The binder, a nanobody, covers a patch of strands and loops on a Saccharopolyspora protein of peptidase inhibitor family I36. Several aspartates and an arginine lie there beside aromatic and small nonpolar residues. All structures and changes in binding described here come from computation, not measurement.

Target: MQQATKRWTGRGVALAVAAGAALTMGTIGTAQAATPGVFKLCSKGSYDSYATFPERGGFATFVVRSGTCQDFNYGGNGPERVDIVNADSDGVIGSVTYDGRAGLNIATVDGPSFYPF

Starting binder: EVQLLESGGGEVQPGGSLRLSCAASGFTISDDYMSWYRQAPGKQREWVSVIKIDGRTKYAESVKGRFTISRDNAKNTLYLQMSSLRAEDTAVYYCARREDGPGKVPPESWGQGTLVTVKP

Numbering is sequential along each chain, not an antibody scheme. Target residues are marked as such, and all others are the binder's. Each variant is built on and compared with the baseline, the best design so far.

## Variant 1

Do R56K, D100E and P102S together weaken or strengthen predicted binding?

Result: They weaken it. In the starting binder, R56 forms a salt bridge with target D48, while D100 and P102 in CDR3 lie against a patch formed by target F59, F62 and V63. The variant cannot be placed reliably, so its contacts offer no explanation.

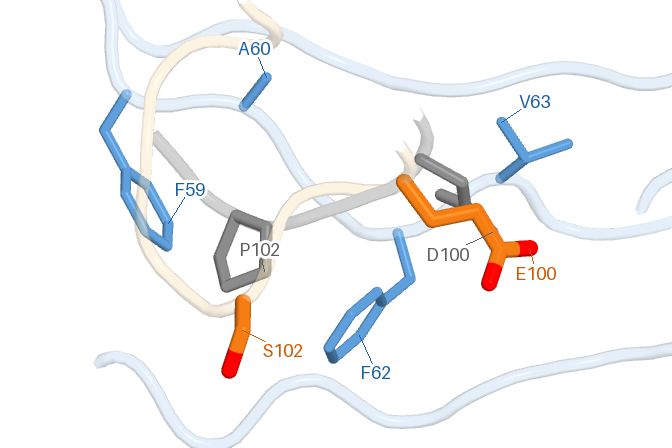
D100E and P102S near target F59, A60, F62 and V63, with old side chains gray, new ones orange and target residues blue. The close-ups each come from a single predicted structure, whose polar contacts are dashed; the description keeps to bonds found in a majority of the models.

## Variant 2

Is the K58N, V105P, E108K variant predicted to bind more strongly or more weakly than the baseline?

Result: More strongly, and it becomes the baseline. N58 keeps a hydrogen bond to target D88 in place of a salt bridge, and position 105 still only grazes target G58. K108 gains a salt bridge to target D90, which plausibly helps, though no change is tested alone.

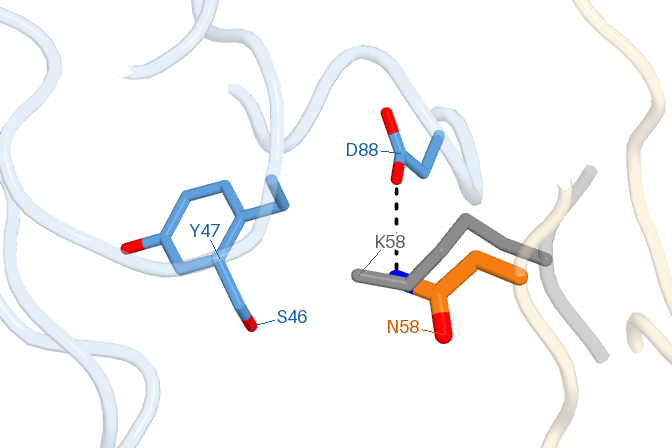
K58N near target S46, Y47 and D88.

## Variant 3

True or false: K52N, G103M and P105L would cost the binder some predicted binding.

Result: True, much is lost. K52's salt bridges to target D48 and D88 give way to a hydrogen bond with the former. M103 meets target F59 but loses glycine's backbone bond to target A60, and L105 rests on target T52. The new packing apparently cannot repay these losses.

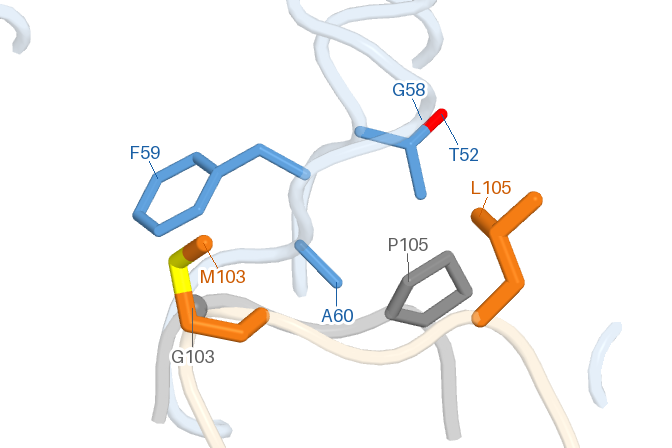
G103M and P105L near target T52, G58, F59 and A60.

## Variant 4

If Y33M, R56H and R98K were the only differences from the baseline, would predicted binding remain the same?

Result: No, it would decrease. Target D48 loses both its hydrogen bond from Y33 and its salt bridge from R56, a likely cost. K98 preserves the salt bridge to target D90.

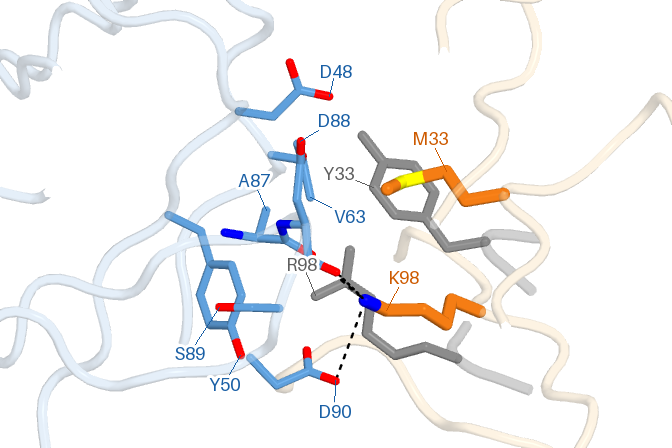
R98K and Y33M near target D48, A87, D88 and D90.

## Variant 5

Does R56N weaken or strengthen modelled binding?

Result: It weakens it. The short, neutral asparagine makes no lasting contact, whereas arginine pairs with target D48. That attraction seems to outweigh any repulsion from nearby target R65.

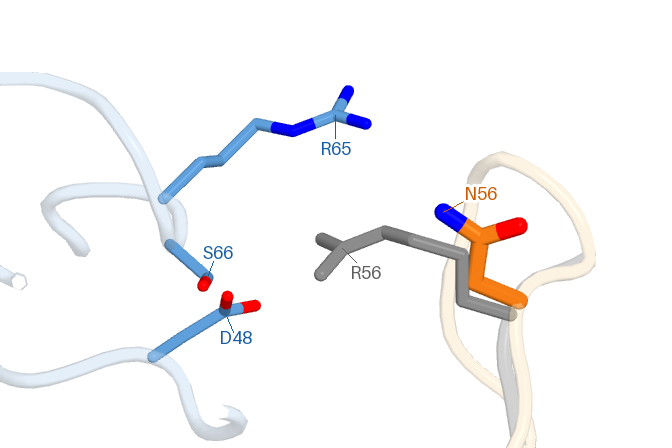
R56N near target D48, R65 and S66.

## Variant 6

Is the Y33W variant expected to be a stronger or weaker binder than the baseline?

Result: Far stronger, and the change is kept. This CDR1 position trades a hydrogen bond to target D48 for packing against target D48, V63 and A87. The broader ring probably covers this surface better.

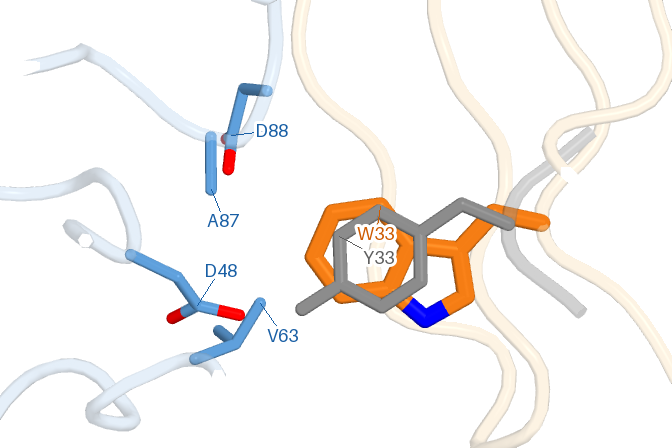
Y33W near target D48, V63, A87 and D88.

## Variant 7

True or false: P102S would reduce computed binding.

Result: True, binding is lost. Proline rests against target F62, which serine only brushes, and neighbouring G103 loses its backbone bond to target A60. Proline's rigidity may help shape CDR3.

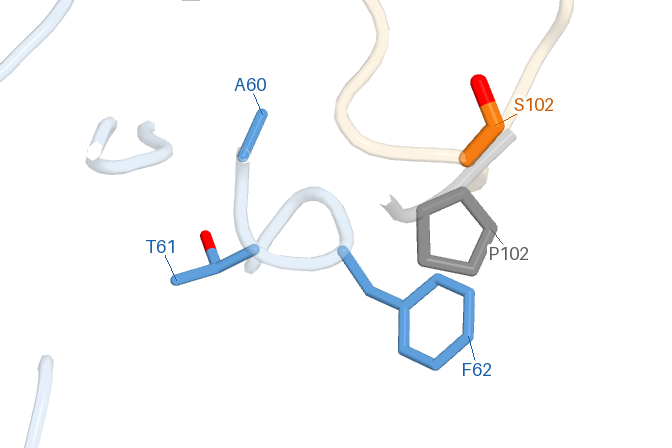
P102S near target A60, T61 and F62.

## Variant 8

With N58R as the only difference, would predicted binding stay the same?

Result: No, it would fall sharply. Where asparagine hydrogen-bonds to target D88, arginine forms a salt bridge and also engages target S46. R98 loses its packing on target D90, but the contacts do not explain so large a fall.

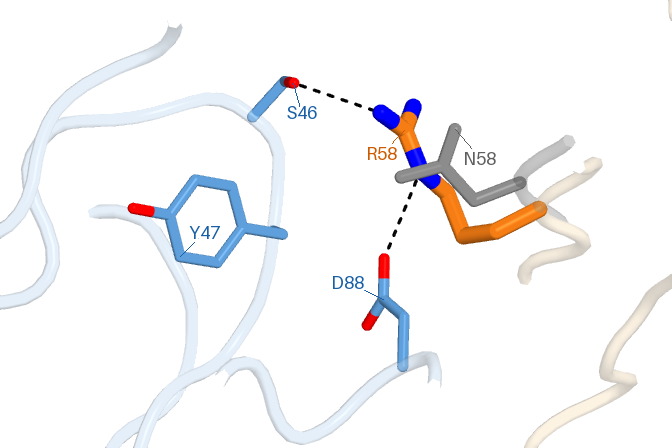
N58R near target S46, Y47 and D88.

## Variant 9

Do D100E, K104Y and P107R weaken or strengthen predicted binding?

Result: They strengthen it, and all three carry forward. In CDR3, E100 now brushes target F62 and V63, position 104 still grazes target A60, and position 107 has no stable partner either way. P102 even stops packing against target F62, so the contacts leave the gain unexplained.

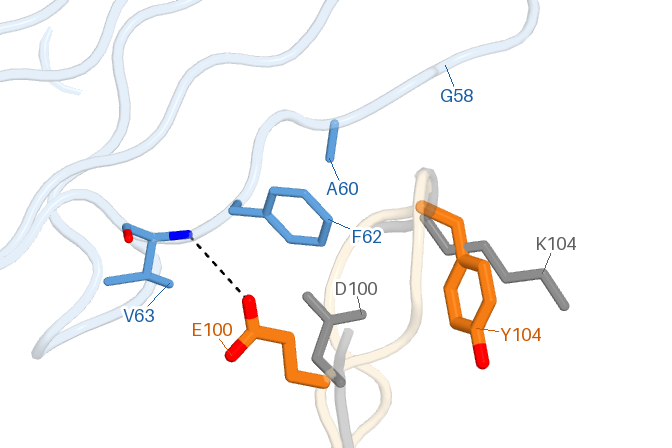
K104Y and D100E near target G58, A60, F62 and V63.

## Variant 10

Is the K52Y variant modelled as a stronger or weaker binder than the baseline?

Result: Much weaker. Tyrosine packs against and hydrogen-bonds to target D88, but lysine's salt bridges to target D48 and D88 disappear. This CDR2 position appears to need a positive charge between the aspartates.

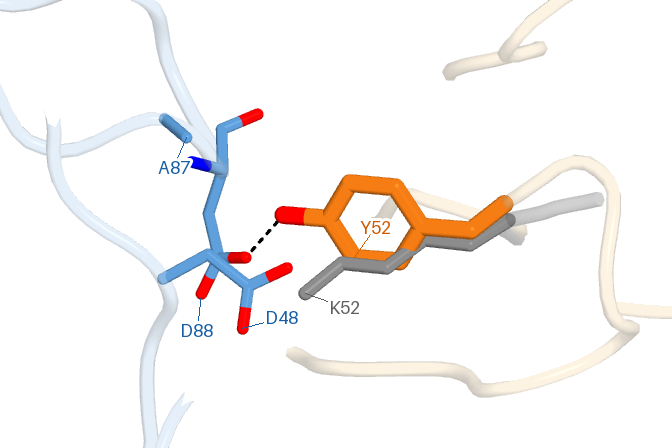
K52Y near target D48, A87 and D88.

## Variant 11

True or false: N58K, E100D and K108E would cost some predicted binding.

Result: True, and the loss is large. All three restore starting residues. K58 lacks asparagine's hydrogen bond to target D88, and position 100 remains peripheral. E108 replaces a salt bridge with a negative charge beside target D90, probably repelling it.

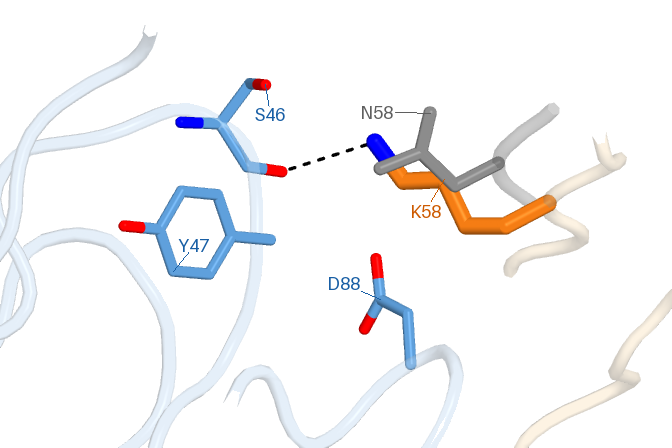
N58K near target S46, Y47 and D88.

## Variant 12

If only S35E, Y104W and P105N differed from the baseline, would computed binding hold steady?

Result: No, it would drop greatly. S35 only skims target D88, whereas E35 brings a like charge close to target D90. N105 loses proline's packing on target A60, which position 104 still just grazes. Both repulsion and lost packing could contribute.

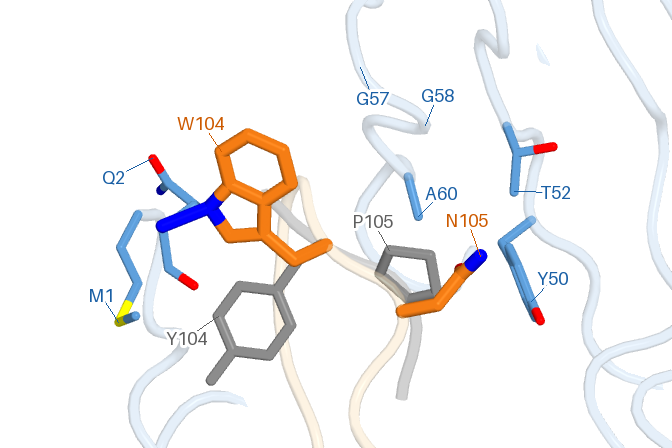
Y104W and P105N near target Y50, T52, G58 and A60, with the old binder overlaid on the new pose.

## Variant 13

Do N58T, Y104R and P106T weaken or strengthen expected binding?

Result: They weaken it. T58 still bonds to target D88 but loses the bond to the backbone of target S46, and position 104 remains marginal. T106 hydrogen-bonds to target Y50, whose aromatic ring may prefer the packing that proline provides.

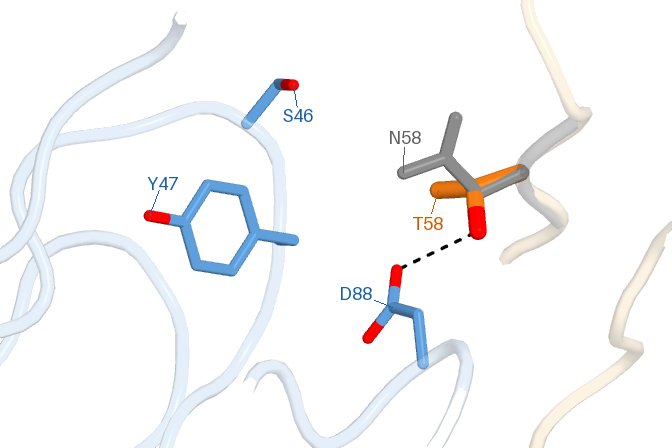
N58T near target S46, Y47 and D88.

## Variant 14

Is the W33Y variant a stronger or weaker predicted binder than the baseline?

Result: Far weaker. The hydrogen bond to target D48 returns, but the packing across target D48, V63 and A87 goes. This mirrors variant 6 and again suggests that coverage matters more here than that bond.

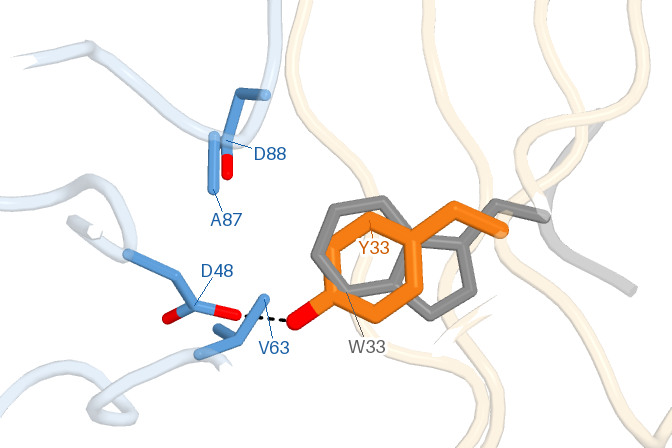
W33Y near target D48, V63, A87 and D88.

## Variant 15

True or false: R98N would cost some modelled binding.

Result: True, a great deal. Arginine lies against target D90 and forms a salt bridge with it, while asparagine hardly reaches it. The binder also shifts, suggesting that R98 anchors CDR3.

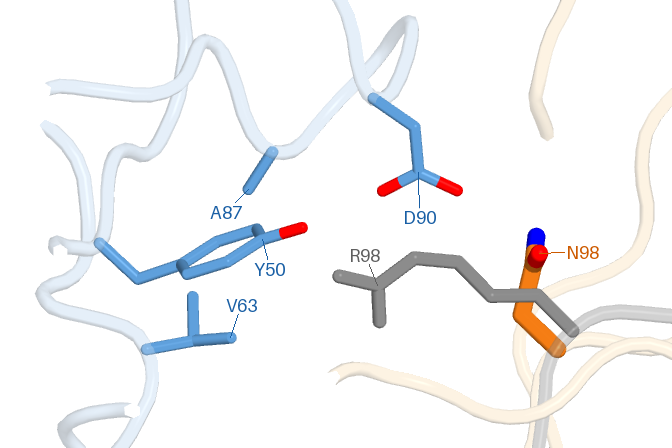
R98N near target Y50, V63, A87 and D90.

## Variant 16

If I29L were the only difference, would predicted binding remain the same?

Result: Yes, about the same, and the baseline keeps I29. Neither side chain at this CDR1 position makes lasting contact with the target, which probably explains the tolerance.

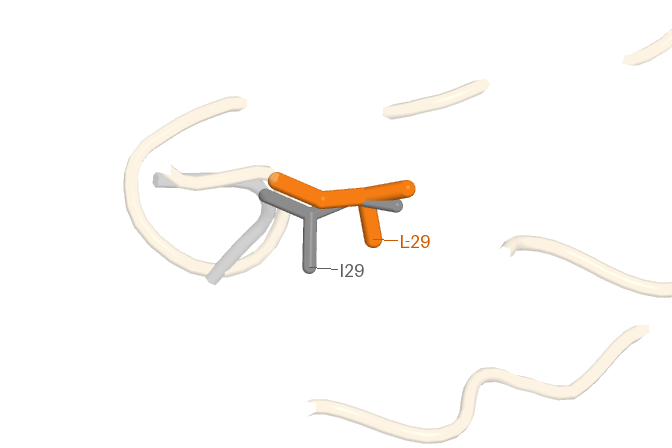
I29L, with no target residue close enough to draw.

## Variant 17

Does K108P weaken or strengthen computed binding?

Result: It weakens it. Lysine's packing and salt bridge with target D90 vanish, and proline supplies no replacement. This supports a role for positive charge here, although proline may also alter the backbone.

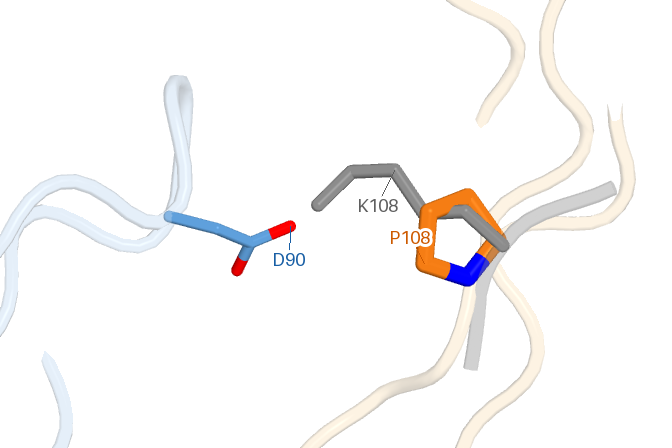
K108P near target D90.

## What the predictions favor

The best design overall is variant 9, which carries Y33W, K58N, D100E, K104Y, V105P, P107R and E108K. It is predicted to bind far more strongly than the starting binder, through a confidently modelled interface.

Final binder: EVQLLESGGGEVQPGGSLRLSCAASGFTISDDWMSWYRQAPGKQREWVSVIKIDGRTNYAESVKGRFTISRDNAKNTLYLQMSSLRAEDTAVYYCARREEGPGYPPRKSWGQGTLVTVKP

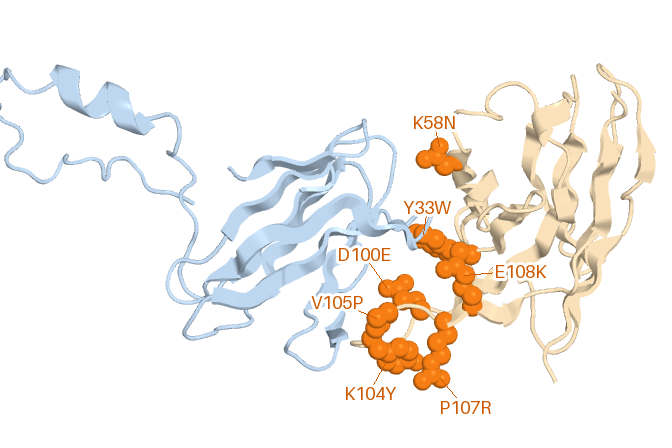
The final complex, with the target pale blue, the binder pale orange and side chains that differ from the start as orange spheres.

The predictions favor positive side chains that reach the target's aspartates: K52 between target D48 and D88, R56 at target D48, and R98 and K108 at target D90. They strongly favor tryptophan at 33, spread across target D48, V63 and A87. At 58 they prefer a small, neutral asparagine that hydrogen-bonds to target S46 and D88. Arginine fares much worse there, so a nearby aspartate does not always call for another positive charge.

In CDR3, the predictions favor proline at 102. P105 and P106 pack against target A60 and Y50 respectively, and G103 bonds to the backbone of target A60, though these three are changed only alongside others. Y37, W47 and V50 contact the target's D88–S89 loop but go untested.

The changes to avoid, on these predictions, are neutral replacements for the salt-bridging residues, acidic side chains near target D90, and a smaller side chain at 33.